Engineer: The target is the MarR family 2-MHQ and catechol resistance regulon transcriptional repressor from Microbacteriaceae, possibly just one domain of it. The binder is a nanobody. Both chains are numbered straight through from their first residue.

Target sequence: MLRFIHAVAQEGAAELREFGLTPAQYQLLVQVGRRPGVAQWQLVEAFGVTKGNVSQLVKRLEQAGLVERARVKASDELSLTDSGRALLERVMPAHDEFMDRQFAALDRGELDTLMRLIMRLARP

Starting nanobody sequence: QVQLVESGGGLVQAGGSLRLSCAASGFTVSEQTMHWYRQAPGKEREWVAAIFADNGFTHYADSVKGRFTISRDNAKNTVYLQMNSLKPEDTAVYYCNVRLTDDDGETYQYWGQGTQVTVSS

Analyst: Everything here is computed, not measured: the interfaces are models, and each effect on binding is a prediction scored from them.

Engineer: The first round makes one change to the starting nanobody, Phe52Lys in CDR2. Is the binder predicted to hold the target less well with it?

Analyst: In the parent, Phe52 packs on the target's Phe19, Gly20, Leu66 and Leu87. Yes, the predicted hold is much weaker, and the parent stays as it was. The model no longer settles on a reliable placement for Lys52. A likely reason is that a charged side chain suits this largely greasy patch poorly.

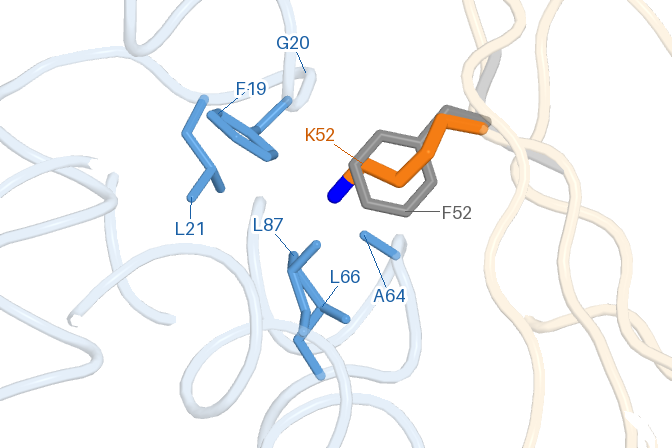
Phe52Lys laid onto the earlier design's pose, with the old side chain in gray, the new one in orange and target residues Phe19, Gly20, Leu21, Ala64, Leu66 and Leu87 in blue. The close-ups each come from a single predicted structure, whose polar contacts are dashed; the text follows the consensus of the predictions, so the two can differ.

Engineer: The next round pairs two CDR3 changes, Thr101Asn and Tyr108Arg. Would you estimate that they improve, impair or maintain binding?

Analyst: Thr101 hydrogen-bonds to the target's Gln63, while Tyr108 has no lasting contact with the target. The pair likely improves binding, so both changes carry forward into the parent. Asn101 keeps the hydrogen bond and also packs on Gln63, perhaps because its side chain is larger and still polar. Arg108 makes no steady contact either. Since the two arrived together, neither can be given the credit.

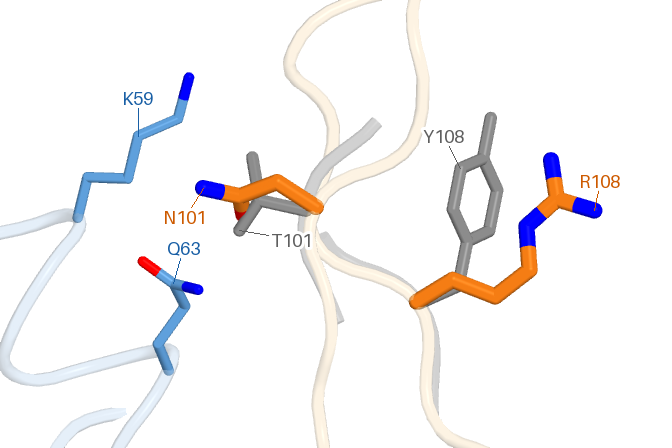
Thr101Asn and Tyr108Arg, shown with target residues Lys59 and Gln63.

Engineer: Now His35Gly, in CDR1. What does it do to the binder's predicted affinity?

Analyst: The His35 side chain hydrogen-bonds to the backbone of the target's Ala64, and the residue packs on Gly65. The change lowers predicted affinity sharply, so His35 stays. No dependable pose comes back for Gly35. Glycine has no side chain with which to make that hydrogen bond, which probably explains much of the loss.

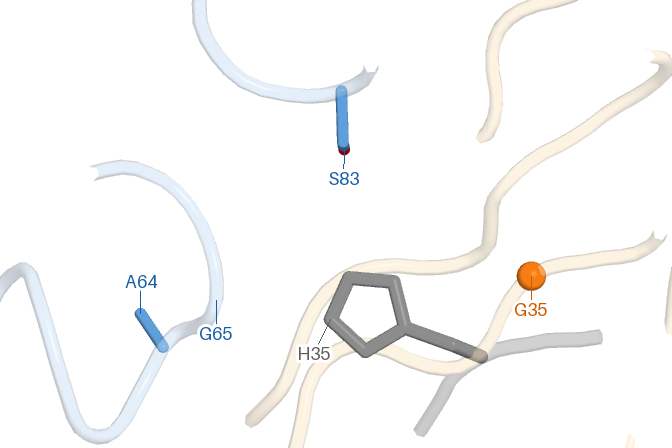
His35Gly, shown with target residues Ala64, Gly65 and Ser83.

Engineer: This round changes two loops at once: Phe57Met in CDR2 and Arg99Lys in CDR3. Do they reduce how well the binder is predicted to hold on?

Analyst: Phe57 packs on the target's Glu18, Phe19, Leu87 and Arg90; Arg99 packs on Gln63 and Gly65. Yes, the modelled hold is greatly reduced, and neither change is kept. The model cannot place either new residue with confidence. Methionine gives up an aromatic ring, while lysine keeps arginine's positive charge, so the first swap may matter more, but this round cannot separate them.

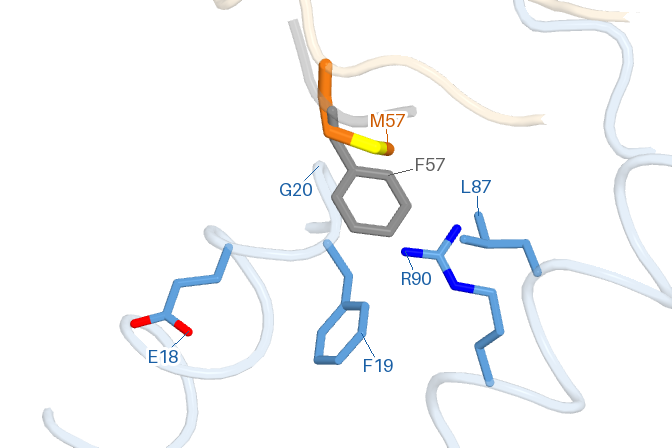
Phe57Met, shown with target residues Glu18, Phe19, Gly20, Leu87 and Arg90.

Engineer: Another pair, both in CDR3: Arg99Gln and Thr107Gln. Improve, impair or maintain?

Analyst: Arg99 still packs on Gln63 and Gly65, and Thr107 packs on the target's Glu62 and Gln63. The pair likely impairs binding, and badly; the parent is unchanged. Neither glutamine ends up in a trustworthy position. Losing the positive charge at 99 could contribute, but the contacts don't show which change does the harm.

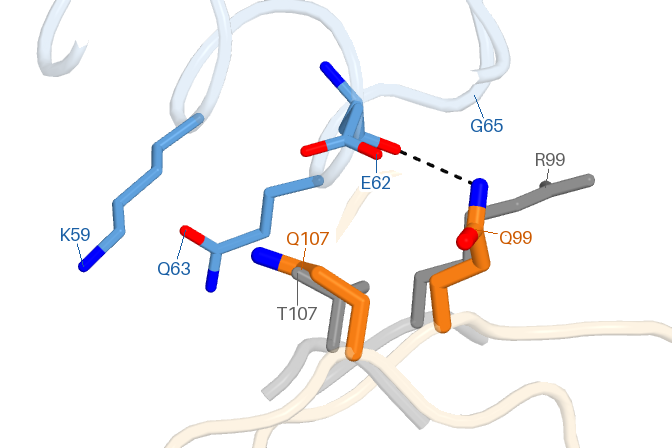
Arg99Gln and Thr107Gln, shown with target residues Lys59, Glu62, Gln63 and Gly65.

Engineer: Next come Asn55Met in CDR2 and Gly105Leu in CDR3, together. What happens to predicted affinity?

Analyst: The Asn55 side chain hydrogen-bonds to the backbone of the target's Arg17. Gly105 uses its own backbone to hydrogen-bond to Lys59. Predicted affinity falls, so both original residues stay. Met55 now packs on Arg17, and Leu105 only grazes Lys59. Two hydrogen bonds are gone, a plausible cause of the drop, though the share owed to each change is unknown.

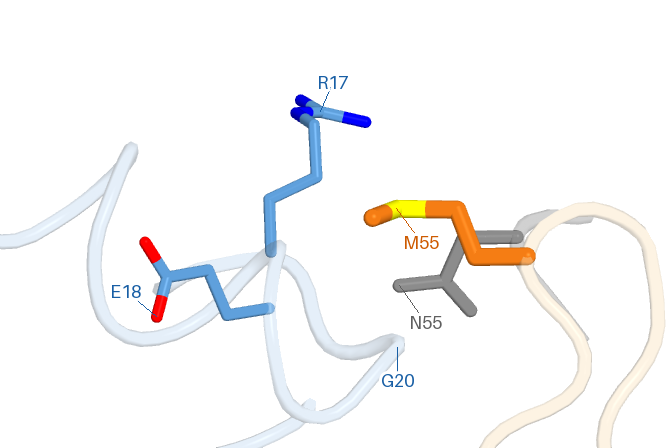
Asn55Met, shown with target residues Arg17, Glu18 and Gly20.

Engineer: Back to position 52, with Phe52Val. Does this reduce the predicted hold on the target?

Analyst: In the current parent, Phe52 packs on Gly20, Leu66 and Leu87. Yes, the hold is predicted to be far weaker, and Phe52 remains. Val52 has no placement the model can stand behind. Valine is greasy too, so the likelier problem is size: it is much smaller than phenylalanine and may fill the patch poorly.

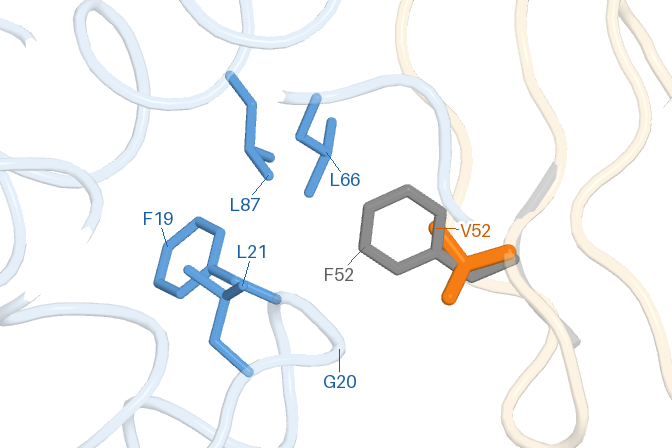
Phe52Val laid onto the earlier design's pose, with target residues Phe19, Gly20, Leu21, Leu66 and Leu87.

Engineer: What about Phe52Tyr, which keeps the aromatic ring? Estimate whether binding improves, worsens or holds.

Analyst: The residue being replaced is the same Phe52, on Gly20, Leu66 and Leu87. The change likely impairs binding, so the parent stands. Tyr52 packs on those same three residues, and Asn55 gains a hydrogen bond to the backbone of Glu18. Meanwhile His35 loses its packing on Gly65, and Phe57 loses its packing on Glu18. The added polar hydroxyl may sit badly beside the leucines, but that is a tentative reading.

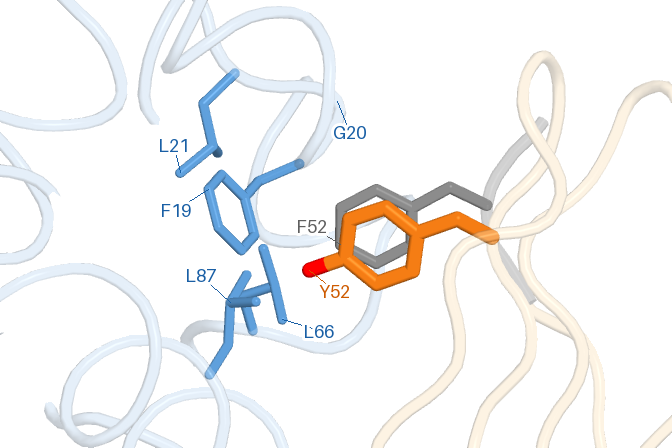
Phe52Tyr, shown with target residues Phe19, Gly20, Leu21, Leu66 and Leu87.

Engineer: Still in CDR2, His59Trp. What does it do to predicted affinity?

Analyst: His59 hydrogen-bonds to the target's Ser83 and packs on Ser83 and Leu87. The change raises predicted affinity, and Trp59 joins the parent. Trp59 packs on Leu66, Ala86 and Leu87, and hydrogen-bonds both to Ser83 and to its backbone. Asn55 also gains a hydrogen bond to the backbone of Glu18, while Phe57 loses its packing on Glu18 and Thr58 its backbone hydrogen bond to Arg90. The larger, greasier ring system probably outweighs those losses.

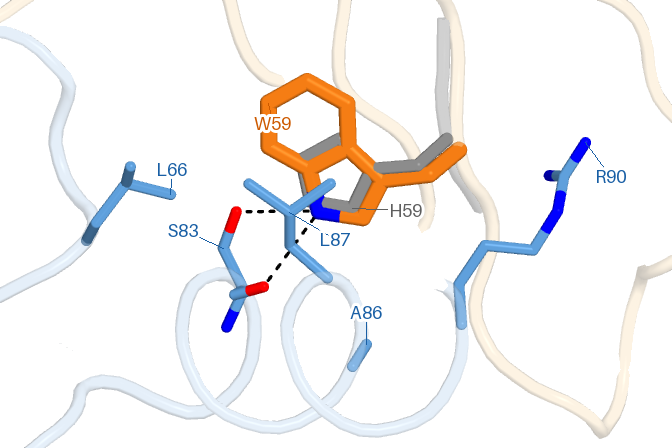
His59Trp, shown with target residues Leu66, Ser83, Ala86, Leu87 and Arg90.

Engineer: With Trp59 in place, here is His35Gly once more. Does it reduce the predicted hold in this new setting?

Analyst: His35 has the same role as before, a side-chain hydrogen bond to the backbone of Ala64 and packing on Gly65. Yes, the predicted hold drops steeply, and histidine stays. The model again gives Gly35 no clear position. The missing side chain is still the simplest explanation, and Trp59 does not appear to make up for it.

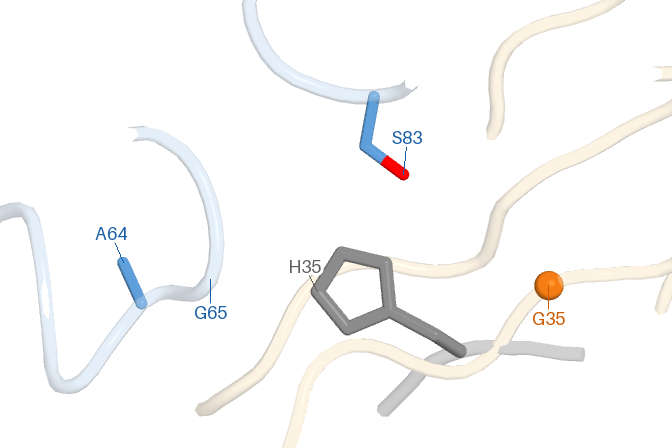
His35Gly in the parent carrying Trp59, shown with target residues Ala64, Gly65 and Ser83.

Engineer: Thr33Val, in CDR1. Improve, impair or maintain?

Analyst: Thr33 packs on the target's Ala64. The change likely maintains binding, so the parent keeps threonine. Val33 packs on Ala64 as well, though Phe52 loses its contact with Leu66. Valine is close to threonine in size, which fits the small effect.

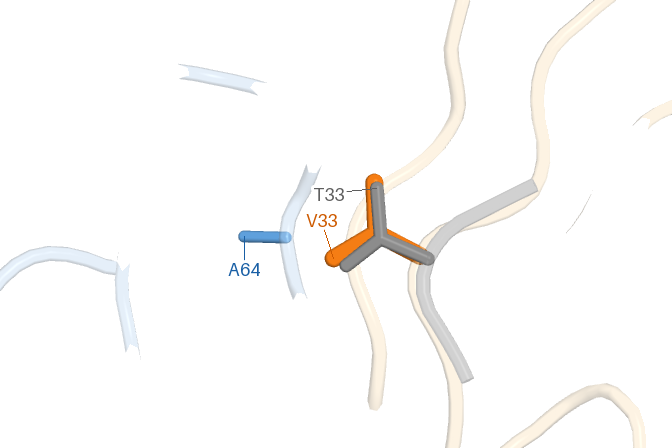
Thr33Val, shown with target residue Ala64.

Engineer: Position 52 again, this time Phe52Met. What does it do to predicted affinity?

Analyst: Phe52 packs on Phe19, Gly20, Leu66 and Leu87 in this parent. Predicted affinity rises, and Met52 is carried forward. Yet Met52 touches Phe19, Gly20, Leu21, Leu66 and Leu87 only lightly, so the contacts don't explain the gain. Methionine is at least uncharged, greasy and longer than valine, which suits the surroundings.

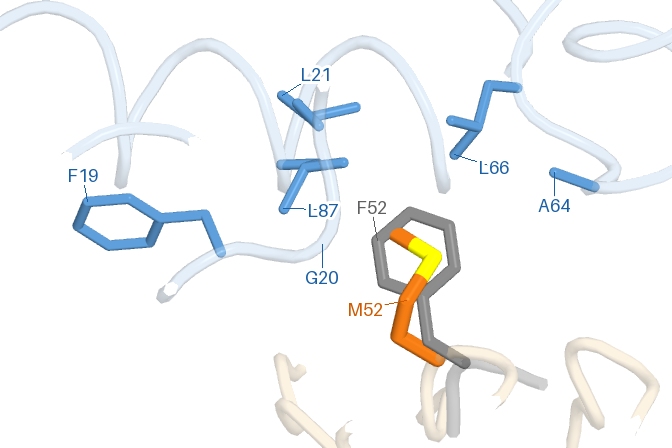
Phe52Met, shown with target residues Phe19, Gly20, Leu21, Ala64, Leu66 and Leu87.

Engineer: A CDR3 pair: Asn101Gly and Thr107Leu. Do they reduce how well the binder is predicted to hold?

Analyst: Asn101 packs on the target's Lys59 and hydrogen-bonds to Gln63; Thr107 packs on Glu62. No, the predicted hold is about the same, and the parent is left alone. Gly101 has no steady contact, whereas Leu107 packs on Lys59, Glu62 and Gln63. The larger leucine may offset what position 101 gives up, but the two effects can't be told apart here.

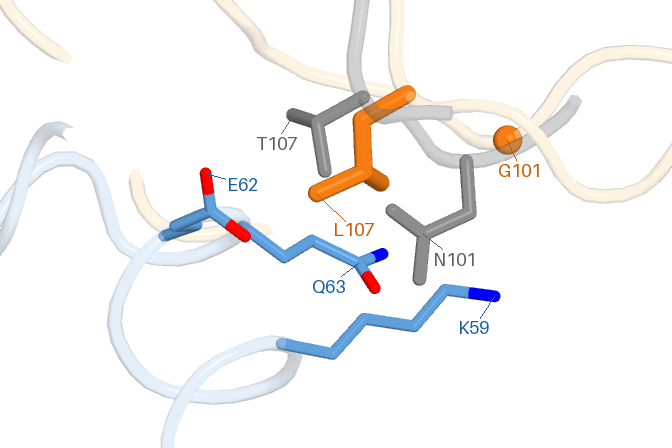
Asn101Gly and Thr107Leu, shown with target residues Lys59, Glu62 and Gln63.

Engineer: Phe57Gly, now on its own. What is your estimate for binding?

Analyst: Phe57 packs on Phe19, Leu87 and Arg90. The change likely impairs binding, so phenylalanine stays. Gly57 keeps no steady contact with the target. Removing the whole aromatic side chain is the probable reason.

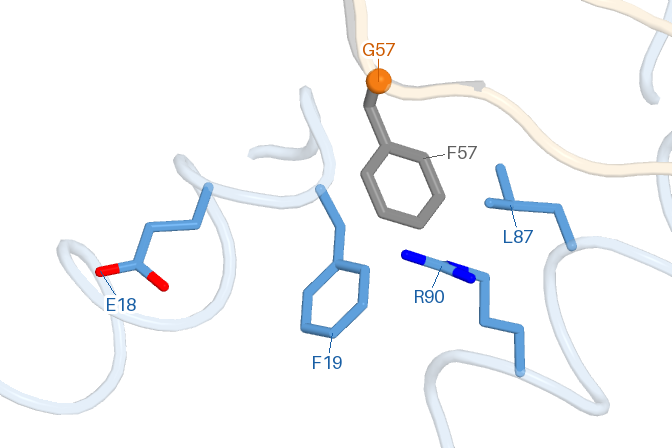
Phe57Gly, shown with target residues Glu18, Phe19, Leu87 and Arg90.

Engineer: His35Arg puts a longer side chain at position 35. What does it do to predicted affinity?

Analyst: His35 hydrogen-bonds through its side chain to the backbone of Ala64 and packs on Gly65. The change lowers predicted affinity by a large margin, and His35 is retained. Arg35 keeps the hydrogen bond but loses the packing on Gly65. Arginine's greater bulk may fit poorly here; the hydrogen bond alone is evidently not enough in the model.

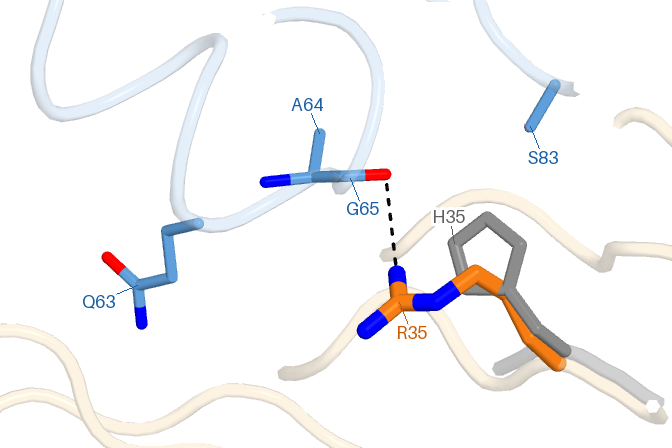
His35Arg, shown with target residues Gln63, Ala64, Gly65 and Ser83.

Engineer: Gly105Tyr, in CDR3. Does it reduce the predicted hold?

Analyst: In this parent, Gly105 makes only slight contact with the target's Lys59. No, the hold is predicted to be essentially unaffected, and glycine remains. Tyr105 also meets Lys59 only lightly, so the added ring seems to find little to pack against.

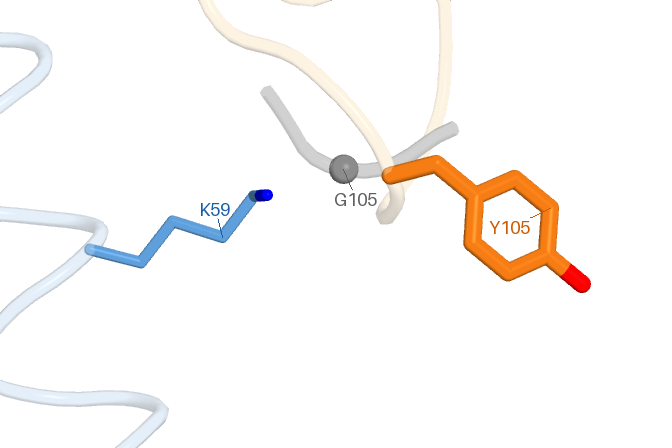
Gly105Tyr, shown with target residue Lys59.

Engineer: Met52Asp, then. Improve, impair or maintain?

Analyst: Met52 lightly touches Phe19, Gly20, Leu21, Leu66 and Leu87. The change likely impairs binding, so Met52 stays. Asp52 retains only a faint contact with Gly20, and Thr107 shifts its packing from Glu62 to Gln63. A short, negatively charged side chain is probably a poor match for the greasy residues around it.

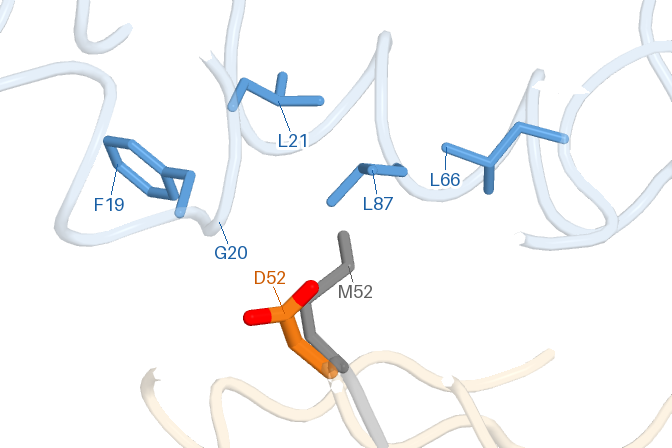
Met52Asp, shown with target residues Phe19, Gly20, Leu21, Leu66 and Leu87.

Engineer: And Gly105Pro. What does it do to predicted affinity?

Analyst: Gly105 has the same slight contact with Lys59. Nothing meaningful: predicted affinity holds steady, and the parent keeps glycine. Pro105 touches Lys59 just as lightly, in keeping with the small effect.

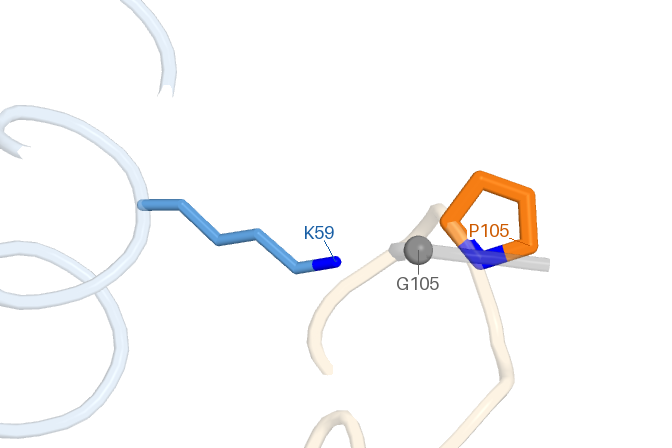
Gly105Pro, shown with target residue Lys59.

Engineer: Which design comes out on top, then?

Analyst: The parent from the Phe52Met round, which carries Thr101Asn, Tyr108Arg, His59Trp and Phe52Met. It is predicted to bind far better than the starting nanobody, and its modelled interface is confident.

Final nanobody sequence: QVQLVESGGGLVQAGGSLRLSCAASGFTVSEQTMHWYRQAPGKEREWVAAIMADNGFTWYADSVKGRFTISRDNAKNTVYLQMNSLKPEDTAVYYCNVRLNDDDGETRQYWGQGTQVTVSS

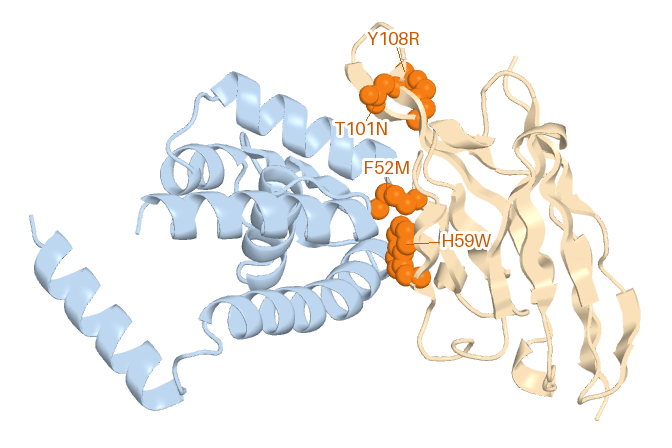
The whole final complex, with the target in pale blue, the binder in pale orange and the side chains that differ from the start as orange spheres.

Engineer: What does this target want from a binder?

Analyst: The predictions favor a greasy CDR2 surface against Phe19, Leu66, Ala86 and Leu87. Position 59 favors tryptophan over histidine, combining broad packing with hydrogen bonds at Ser83. Position 57 favors phenylalanine: glycine alone is worse, and methionine fails in a pair. Position 52 is fussy. Methionine does best, phenylalanine is workable, tyrosine is worse, and valine, lysine and aspartate are to be avoided, so being greasy is not sufficient by itself.

In CDR1, keep His35. Its side chain reaches the backbone of Ala64 while the residue packs on Gly65, and neither glycine nor arginine replaces it. Position 33 tolerates threonine or valine against Ala64.

In CDR3, the safer choice is to keep Arg99 by Gln63 and Gly65, since both rounds that replace it fare far worse, though each also changes another residue. Asn101 offers a polar contact with Gln63, but its own value is unproven, because losing it alongside Thr107Leu costs little. Asn55, which hydrogen-bonds to the backbone of Arg17 and Glu18, is also worth keeping, with the same caution about paired changes. Position 105 accepts tyrosine or proline without benefit, so effort is better spent elsewhere.

One open question is the binder's Asp62, which sits near the target's Glu89. Two like charges so close are usually unfavorable, but no round tests a replacement.